# Reading a minibinder's interface with McjB, substitution by substitution

Target, the microcin J25-processing protein McjB C-terminal domain-containing protein from bacteria: MGNLQELVLNFRRVMERLNPSDFVGTSLSVSKFPSACCDDASQILAAYLTDNGFSGAALIRGEYGGKSEELHSHVWLDLDGFKIDVTADQFNKRGYDNPSVIIAQENEFLETFETTNDGIADFRIHLKDYSDPGLESDFESCYKVVLSHLSAQA

Starting design, a 67-residue minibinder: REREIEAYRRLVEAMMSNGEPDPAFRLAARFIREGDTEAAEAVLEEVAERGDENIRDEVERILEELR

A model of the two together, with the target as the first chain:
Amino acid sequence: MGNLQELVLNFRRVMERLNPSDFVGTSLSVSKFPSACCDDASQILAAYLTDNGFSGAALIRGEYGGKSEELHSHVWLDLDGFKIDVTADQFNKRGYDNPSVIIAQENEFLETFETTNDGIADFRIHLKDYSDPGLESDFESCYKVVLSHLSAQA
Amino acid sequence: REREIEAYRRLVEAMMSNGEPDPAFRLAARFIREGDTEAAEAVLEEVAERGDENIRDEVERILEELR
Repeated sequence: MGNLQELVLNFRRVMERLNPSDFVGTSLSVSKFPSACCDDASQILAAYLTDNGFSGAALIRGEYGGKSEELHSHVWLDLDGFKIDVTADQFNKRGYDNPSVIIAQENEFLETFETTNDGIADFRIHLKDYSDPGLESDFESCYKVVLSHLSAQA
Repeated sequence: REREIEAYRRLVEAMMSNGEPDPAFRLAARFIREGDTEAAEAVLEEVAERGDENIRDEVERILEELR
């Protein structure tokens, strides 16, 4: 059932309609998606993908990307060699032309960053070493909000 | 209180120097939830000072909503 693109597109559509006031905790409760929430959004997306048969996405942290290294940080997923990014268009006001969803093995924009693989991105795994139950609870709460809207869309 | 606010600014400085703005926004979210607008603004101002243009734009949006 190769419906990865459909899952990512649906997640992006839900996130576009939600506002900070719909969330409690995490960066999503203060930042308006897709701006300044790439890390938290990616971890939640990874959980959604895992729950729908696409497990093992890695959290990729990029530093100093863009044409002149002016984009200090950005986060996206790597799943089986595919780059998955739902927040790259936040940079379009800086003159870039990114789509709202990137699913690709190669991407010139994302390849401008210096990258680090930060392990499994699913927040239920990623946050285990943080020993911070409050943060885990906040991510669970945000995920439930997103899931409730994904179900309504279905 | 002034010392407490300065400690928060130093924490945010460390977060931003690691290239990870989301932890700093999570900290701001906590202060906003607690109703501590002064601490939230201090955190966000430090984020903006150390962030790129995208981060600064988002901080300005958030601060306008708080003020």

The site includes the target's Val24 to Asp40 stretch, a loop around His72, and the region from Gln90 to Arg94. The binder meets it mainly with its second and fourth helices and the loops leading into them. All structures and binding effects here are inferred by computation, not observed in experiments.

Each variant is made from, and compared with, the current lead, initially the starting design. Substitutions are always in the binder, and target residues are marked as such.

## Variant 1

Q: Arg26, in helix 2, forms salt bridges with target Asp39 and Asp40 and rests against target Thr26 and Phe139. What happens with glycine in its place?

A: The modelled interaction gets much weaker. Gly26 only grazes target Thr26 and Ser27. The likely cost is losing both charge pairing and packing, and glycine may also loosen the helix.

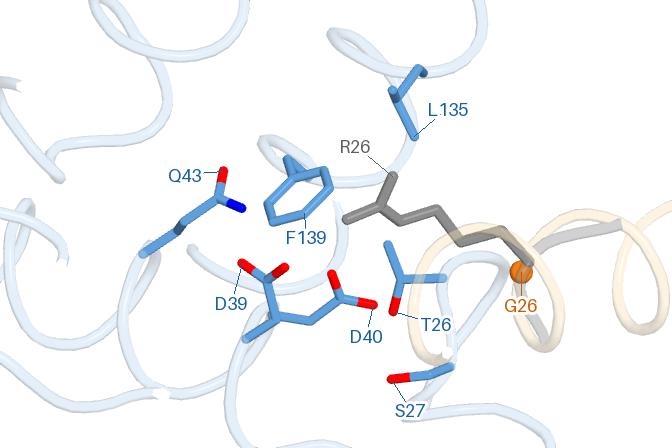
Glycine in place of Arg26 near target Asp39, Asp40 and Phe139, with the old side chain gray, the new residue orange and target residues blue. In every panel, a dashed line is a polar contact in that particular model; the discussion ignores those that don't recur across predictions.

## Variant 2

Q: Asn18 brushes target Glu63, Asp57 pairs with target Arg94, and Glu58 lies against target Ser31, Ser35 and Ala36 while hydrogen-bonding to the target's Lys32 backbone. How do glycine, leucine and phenylalanine, respectively, fare?

A: The calculation strongly disfavors them and finds no reliable binding arrangement. Putting hydrophobic groups at two polar contacts may be responsible, but the three effects cannot be separated.

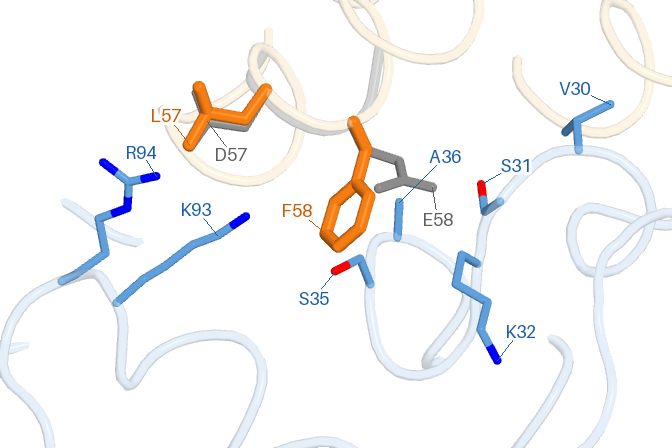
Phe58 and Leu57, overlaid on the earlier pose, near target Ser31, Lys32 and Arg94.

## Variant 3

Q: Glu20, in a loop, lies against target Arg61. What does glutamine in its place do?

A: The modelled interaction is essentially unchanged, and the starting design remains the current lead. Gln20 touches the same arginine, suggesting that this contact needs no negative charge.

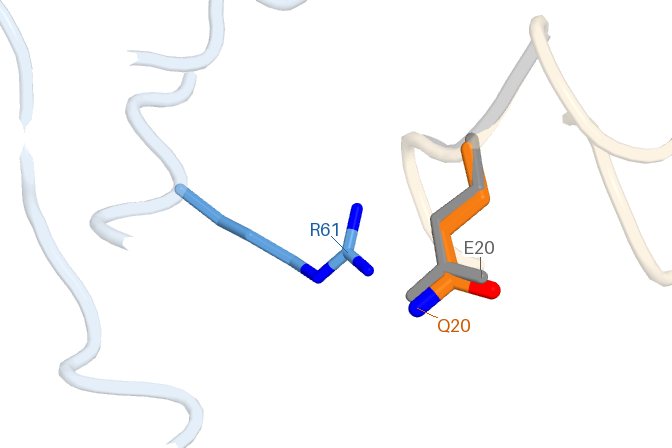
Glutamine in place of Glu20 beside target Arg61.

## Variant 4

Q: Asn54, in helix 4, hydrogen-bonds to the target's Gln90 backbone and Arg94 and touches target Phe91. What about tyrosine in its place?

A: Predicted binding gets far weaker. Tyr54 packs against target Leu71, Phe91 and Arg94 but makes neither hydrogen bond. A compact polar group seems to suit this spot better than a large ring.

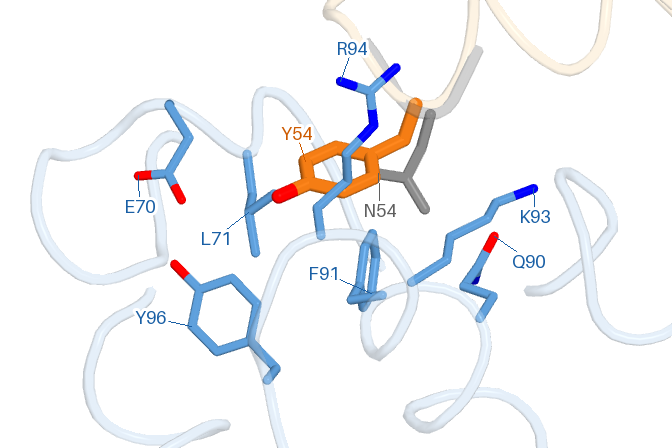
Tyrosine in place of Asn54 among target Leu71, Gln90, Phe91 and Arg94.

## Variant 5

Q: Asp52, in the loop before helix 4, sits against target His72 and hydrogen-bonds to its backbone. What follows from glutamate in its place?

A: This variant is heavily disfavored by the calculation, which cannot place it confidently. The charge is the same, so the extra methylene probably spoils the hydrogen-bond geometry.

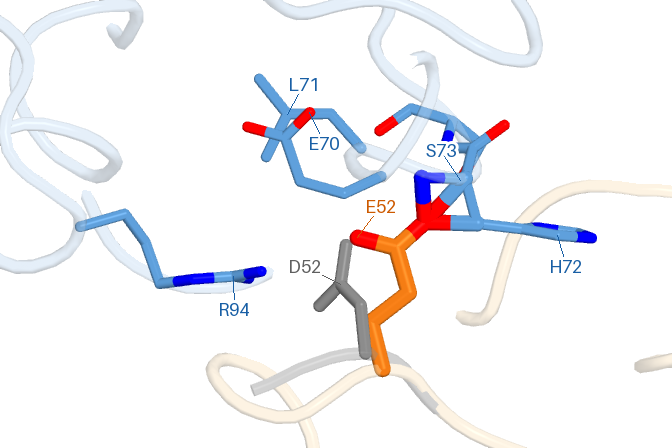
Glutamate in place of Asp52 near target Leu71 and His72.

## Variant 6

Q: Asp22, in helix 2, hydrogen-bonds to target Ser27 and the backbone of target Asp39 and Asp40, close to their negative charges. How does serine in its place fare?

A: The modelled interaction gets stronger, and this variant becomes the current lead. Ser22 hydrogen-bonds to target Asp39, while the binder's Glu20 gains a bond to target Ser73 and Ile32 reaches target Val30. Relief of charge repulsion plausibly outweighs the contacts lost.

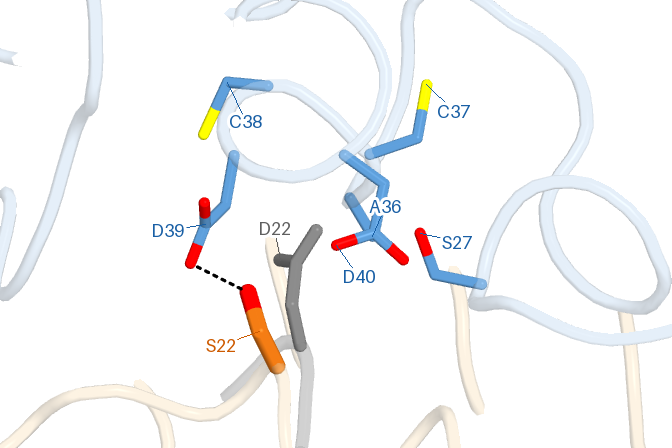
Serine in place of Asp22 beside target Ser27, Asp39 and Asp40.

## Variant 7

Q: Glu20 now bonds to target Arg61 and Ser73, Arg50 skims target His72, and Glu58 holds the target's Lys32 backbone. What about isoleucine in place of both glutamates, with glutamate in place of Arg50?

A: The calculation strongly disfavors the set and yields no trustworthy pose. Isoleucine cannot make the glutamates' side-chain hydrogen bonds, though no single substitution can be blamed.

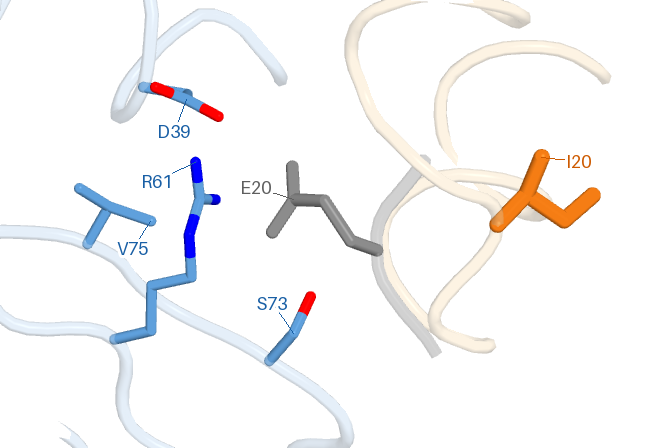
Isoleucine in place of Glu20 near target Arg61 and Ser73.

## Variant 8

Q: Phe25 packs against target Ser27 and Ala36, Glu53 pairs with target Arg94, and Glu58 meets the target's Ser31 to Ala36 loop. What do leucine, isoleucine and arginine, respectively, do?

A: The modelled interaction weakens sharply. Leu25 touches target Ser27 and Val30, Ile53 contacts target Arg94 without a salt bridge, and Arg58 keeps only target Ser31. Losing the backbone bond at position 58 may contribute, as may Ser22 losing its bond to target Asp39.

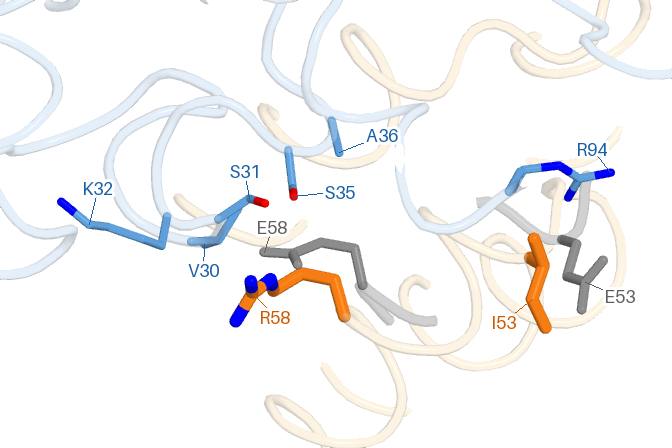
Arg58 and Ile53 near target Ser31, Lys32 and Arg94.

## Variant 9

Q: Arg50 lightly touches target His72, Asp52 bonds to that residue's backbone, and Asn54 contacts target Gln90 and Phe91. What happens with glutamate, arginine and serine, respectively?

A: Predicted binding is much weaker, and the pose is uncertain. Given Variant 5, replacing Asp52 is a reasonable suspect, but it is not isolated here.

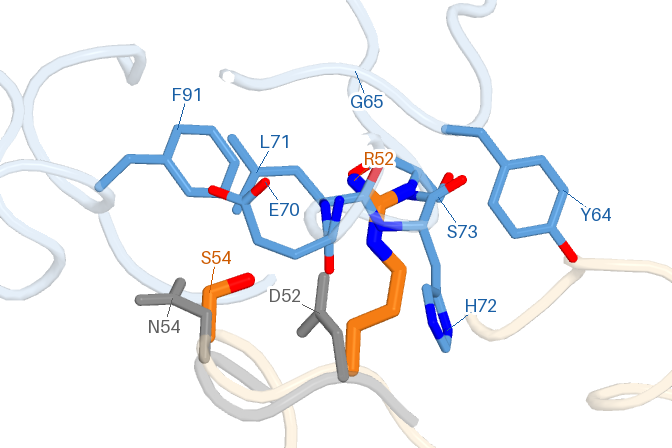
Arg52 and Ser54, overlaid on the earlier pose, near target His72 and Phe91.

## Variant 10

Q: In the current lead, the binder's Arg61 makes only glancing contact with target Lys32. What does glutamate in its place do?

A: The calculation disfavors it. Glu61 gains a salt bridge with target Lys93, but Arg26, Asn54 and Glu58 lose contacts with target Thr26, Gln90 and Ser31, respectively. The new pairing may come at the expense of the wider fit.

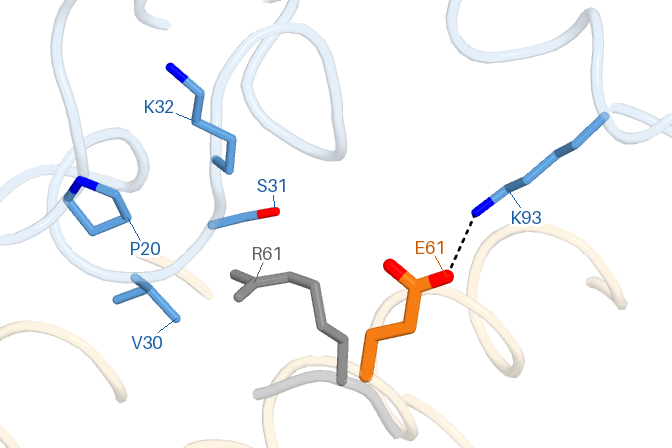
Glutamate in place of the binder's Arg61 near target Lys32 and Lys93.

## Variant 11

Q: Glu58 touches target Ser31, Ser35 and Ala36 and bonds to the target's Lys32 backbone. How does glutamine in its place fare?

A: The modelled interaction gets weaker. Gln58 hydrogen-bonds to target Ser31 and still touches target Ser35, but loses the other two contacts. A carboxylate is probably the better acceptor for this loop's backbone.

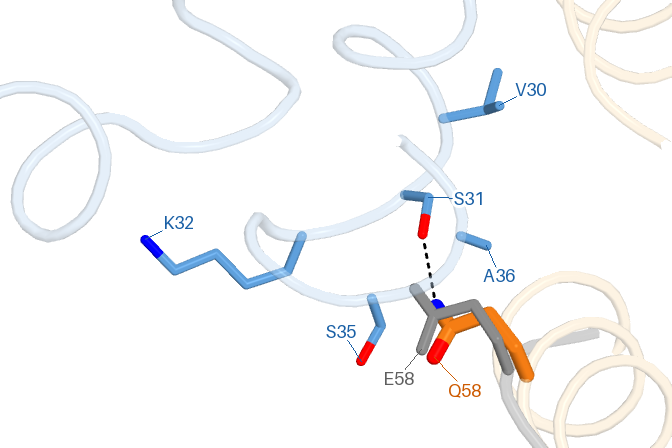
Glutamine in place of Glu58 beside target Ser31, Lys32 and Ser35.

## Variant 12

Q: Glu20 bonds to target Arg61 and Ser73, Ala29 grazes target Thr26, Ser29 and Val30, and Asp57 pairs with target Arg94. What about arginine, glycine and glutamate, respectively?

A: Predicted binding stays about level, and the current lead is kept. Arg20 pairs with target Asp118 but sits near the like charge of target Arg61. Gly29 hardly touches target Val30, and Glu57 pairs with target Lys93 and Arg94. Gains and losses may cancel.

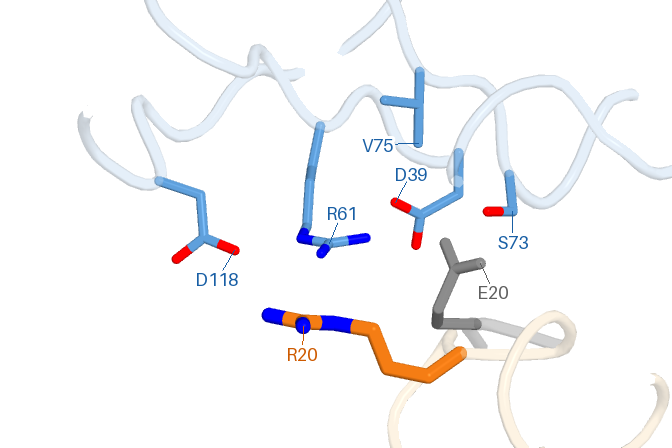
Arginine in place of Glu20 near target Arg61 and Asp118.

## Variant 13

Q: Glu20 bonds to target Arg61 and Ser73, though it lies near the negative charge of target Asp39. What does tryptophan in its place do?

A: The calculation shows no clear preference, so the current lead stands. Trp20 finds no stable contact, while Asn54 regains its bonds to the target's Gln90 backbone and Arg94. Glu20's contacts appear dispensable.

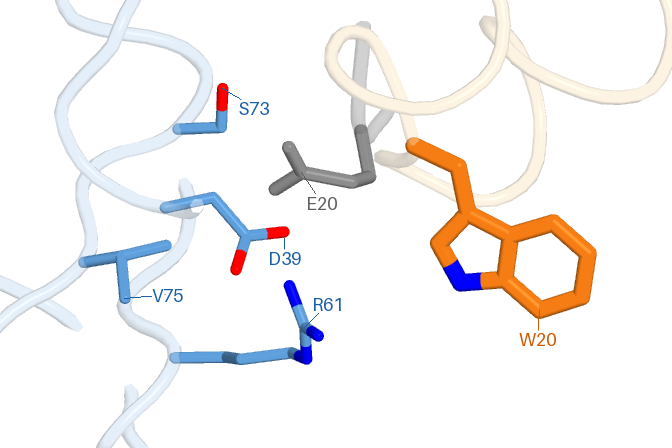
Tryptophan in place of Glu20 near target Asp39, Arg61 and Ser73.

## Variant 14

Q: Asp52 bonds to the backbone of target His72. What happens with alanine in its place?

A: The modelled interaction becomes far weaker. Ala52 still touches the histidine but loses the bond, and Asn54 loses contacts with target Gln90 and Phe91. The aspartate may help position the start of helix 4.

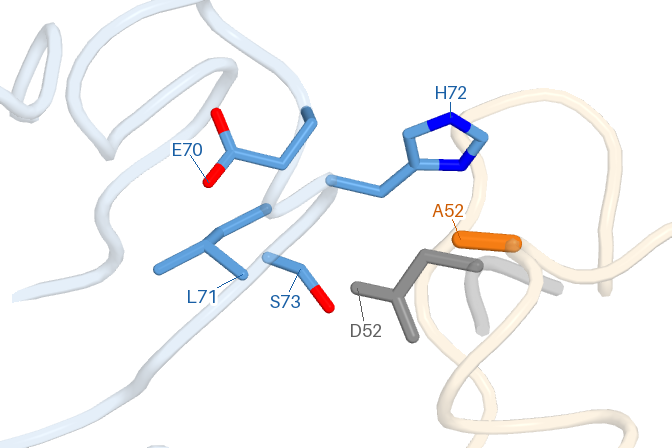
Alanine in place of Asp52 beside target His72.

## Variant 15

Q: What about asparagine in place of Asp52, at the same contact with target His72?

A: It is strongly disfavored by the calculation. Asn52 touches the histidine but bonds to the target's Leu71 backbone instead, and Ser22 loses its bond to target Asp39. Together with the glutamate and alanine results, this suggests that both aspartate's length and its carboxylate matter.

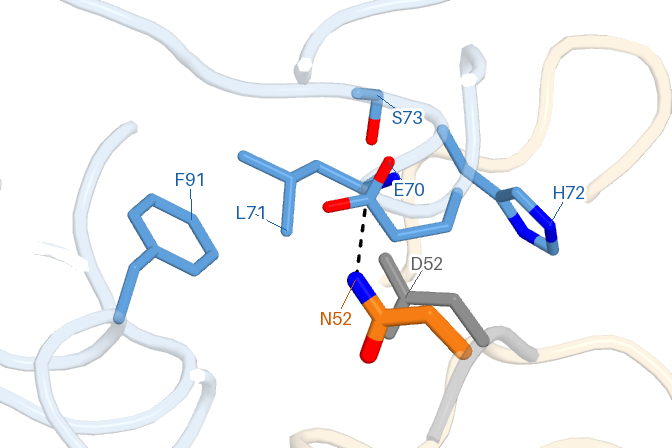
Asparagine in place of Asp52 near target Leu71 and His72.

## Variant 16

Q: Asn18 brushes target Glu63, Glu20 bonds to target Arg61 and Ser73, and Glu53 pairs with target Arg94. What follows from arginine in place of the first two and alanine in place of Glu53?

A: The modelled interaction gets stronger, making this the current lead. Arg18 remains peripheral, Arg20 hydrogen-bonds to target Tyr130 while lying against target Arg61, and Ala53 touches target Arg94. Asn54 bonds to the target's Gln90 backbone and Arg94. A more positive binder may suit the site's acidic residues, but no one substitution can take the credit.

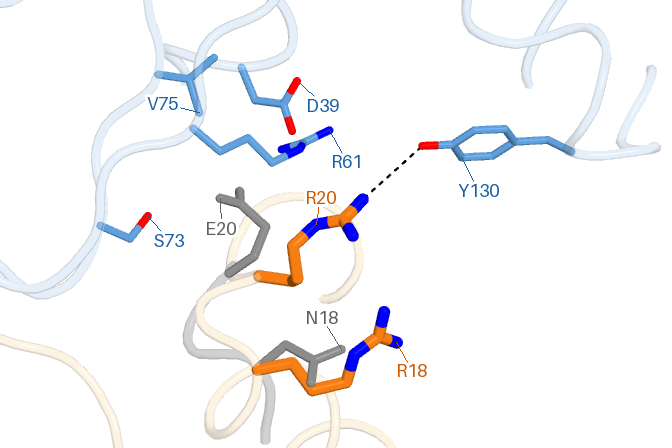
Arg20 and Arg18, with target Arg61, Ser73 and Tyr130.

## Variant 17

Q: Arg20 bonds to target Tyr130, Pro21 rests on target Ser73, and Ser22 bonds to target Asp39. How do valine, serine and histidine, respectively, fare?

A: Predicted binding weakens greatly. Val20 skims target Glu63 and Ser73, Ser21 has no lasting contact, and His22 touches target Asp39 without a hydrogen bond. The lost bonds and the loss of proline's rigidity could all contribute.

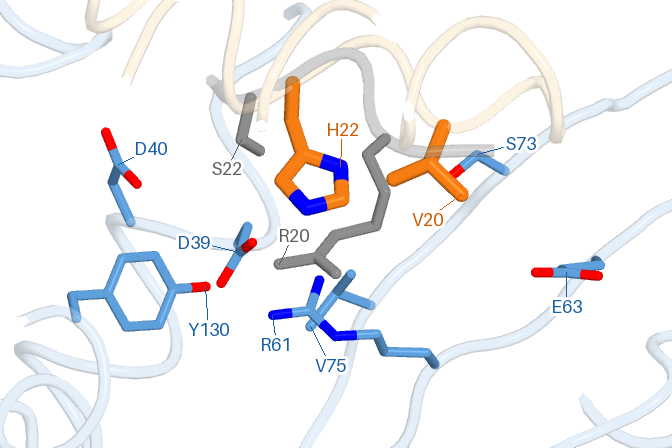
His22 and Val20 near target Asp39, Ser73 and Tyr130.

## Variant 18

Q: Ser22 hydrogen-bonds to target Asp39. What does glutamine in its place do?

A: The calculation disfavors the change. Gln22 bonds to target Ser27 and the target's Ala36 backbone, but only packs against target Asp39 and Cys37. A short hydroxyl side chain seems to fit better than a longer amide, despite its fewer contacts.

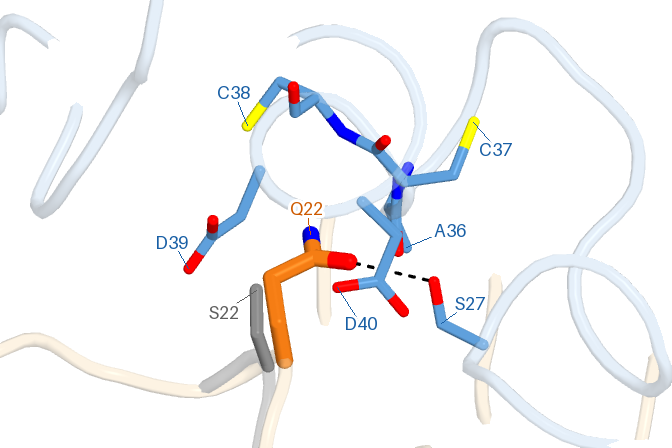
Glutamine in place of Ser22 among target Ser27, Ala36 and Asp39.

## What this target wants from a binder

The best design overall is Variant 16: REREIEAYRRLVEAMMSRGRPSPAFRLAARFIREGDTEAAEAVLEEVAERGDANIRDEVERILEELR

It carries Arg18, Arg20, Ser22 and Ala53. Its predicted interface is confident, and the calculation strongly favors it over the starting design.

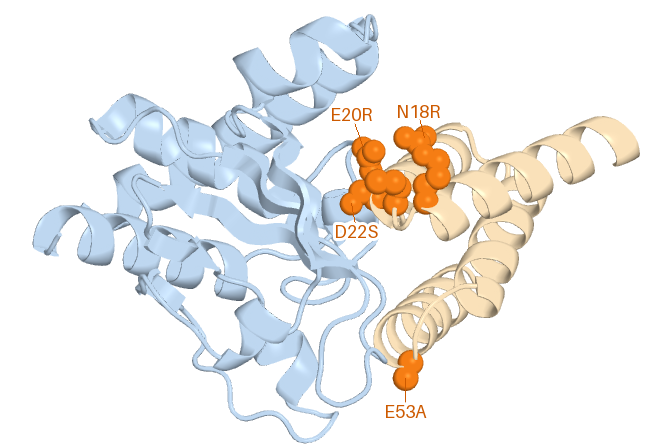
The final complex, with the target pale blue, the binder pale orange and side chains that differ from the start as orange spheres.

At the target's Asp39 and Asp40, the predictions favor arginine at binder position 26 and a small, neutral hydrogen-bonding residue, serine, at 22. Across the interface, they favor aspartate at 52 for the target's His72 backbone, a compact amide at 54 for target Gln90 and Arg94, and glutamate at 58 for the target's Lys32 backbone.

Phe25, Ala29, Ile32 and Ile62 supply modelled packing around target Ser27, Val30 and Ala36, while Arg33 and Asp57 add salt bridges, though none is tested alone. Position 20 tolerates varied side chains, and the best design does without a salt bridge at 53.

The predictions argue against an acid at 22 or 61, a bulky ring at 54, stripping the side chain from 26, and even conservative substitutions at 52 and 58.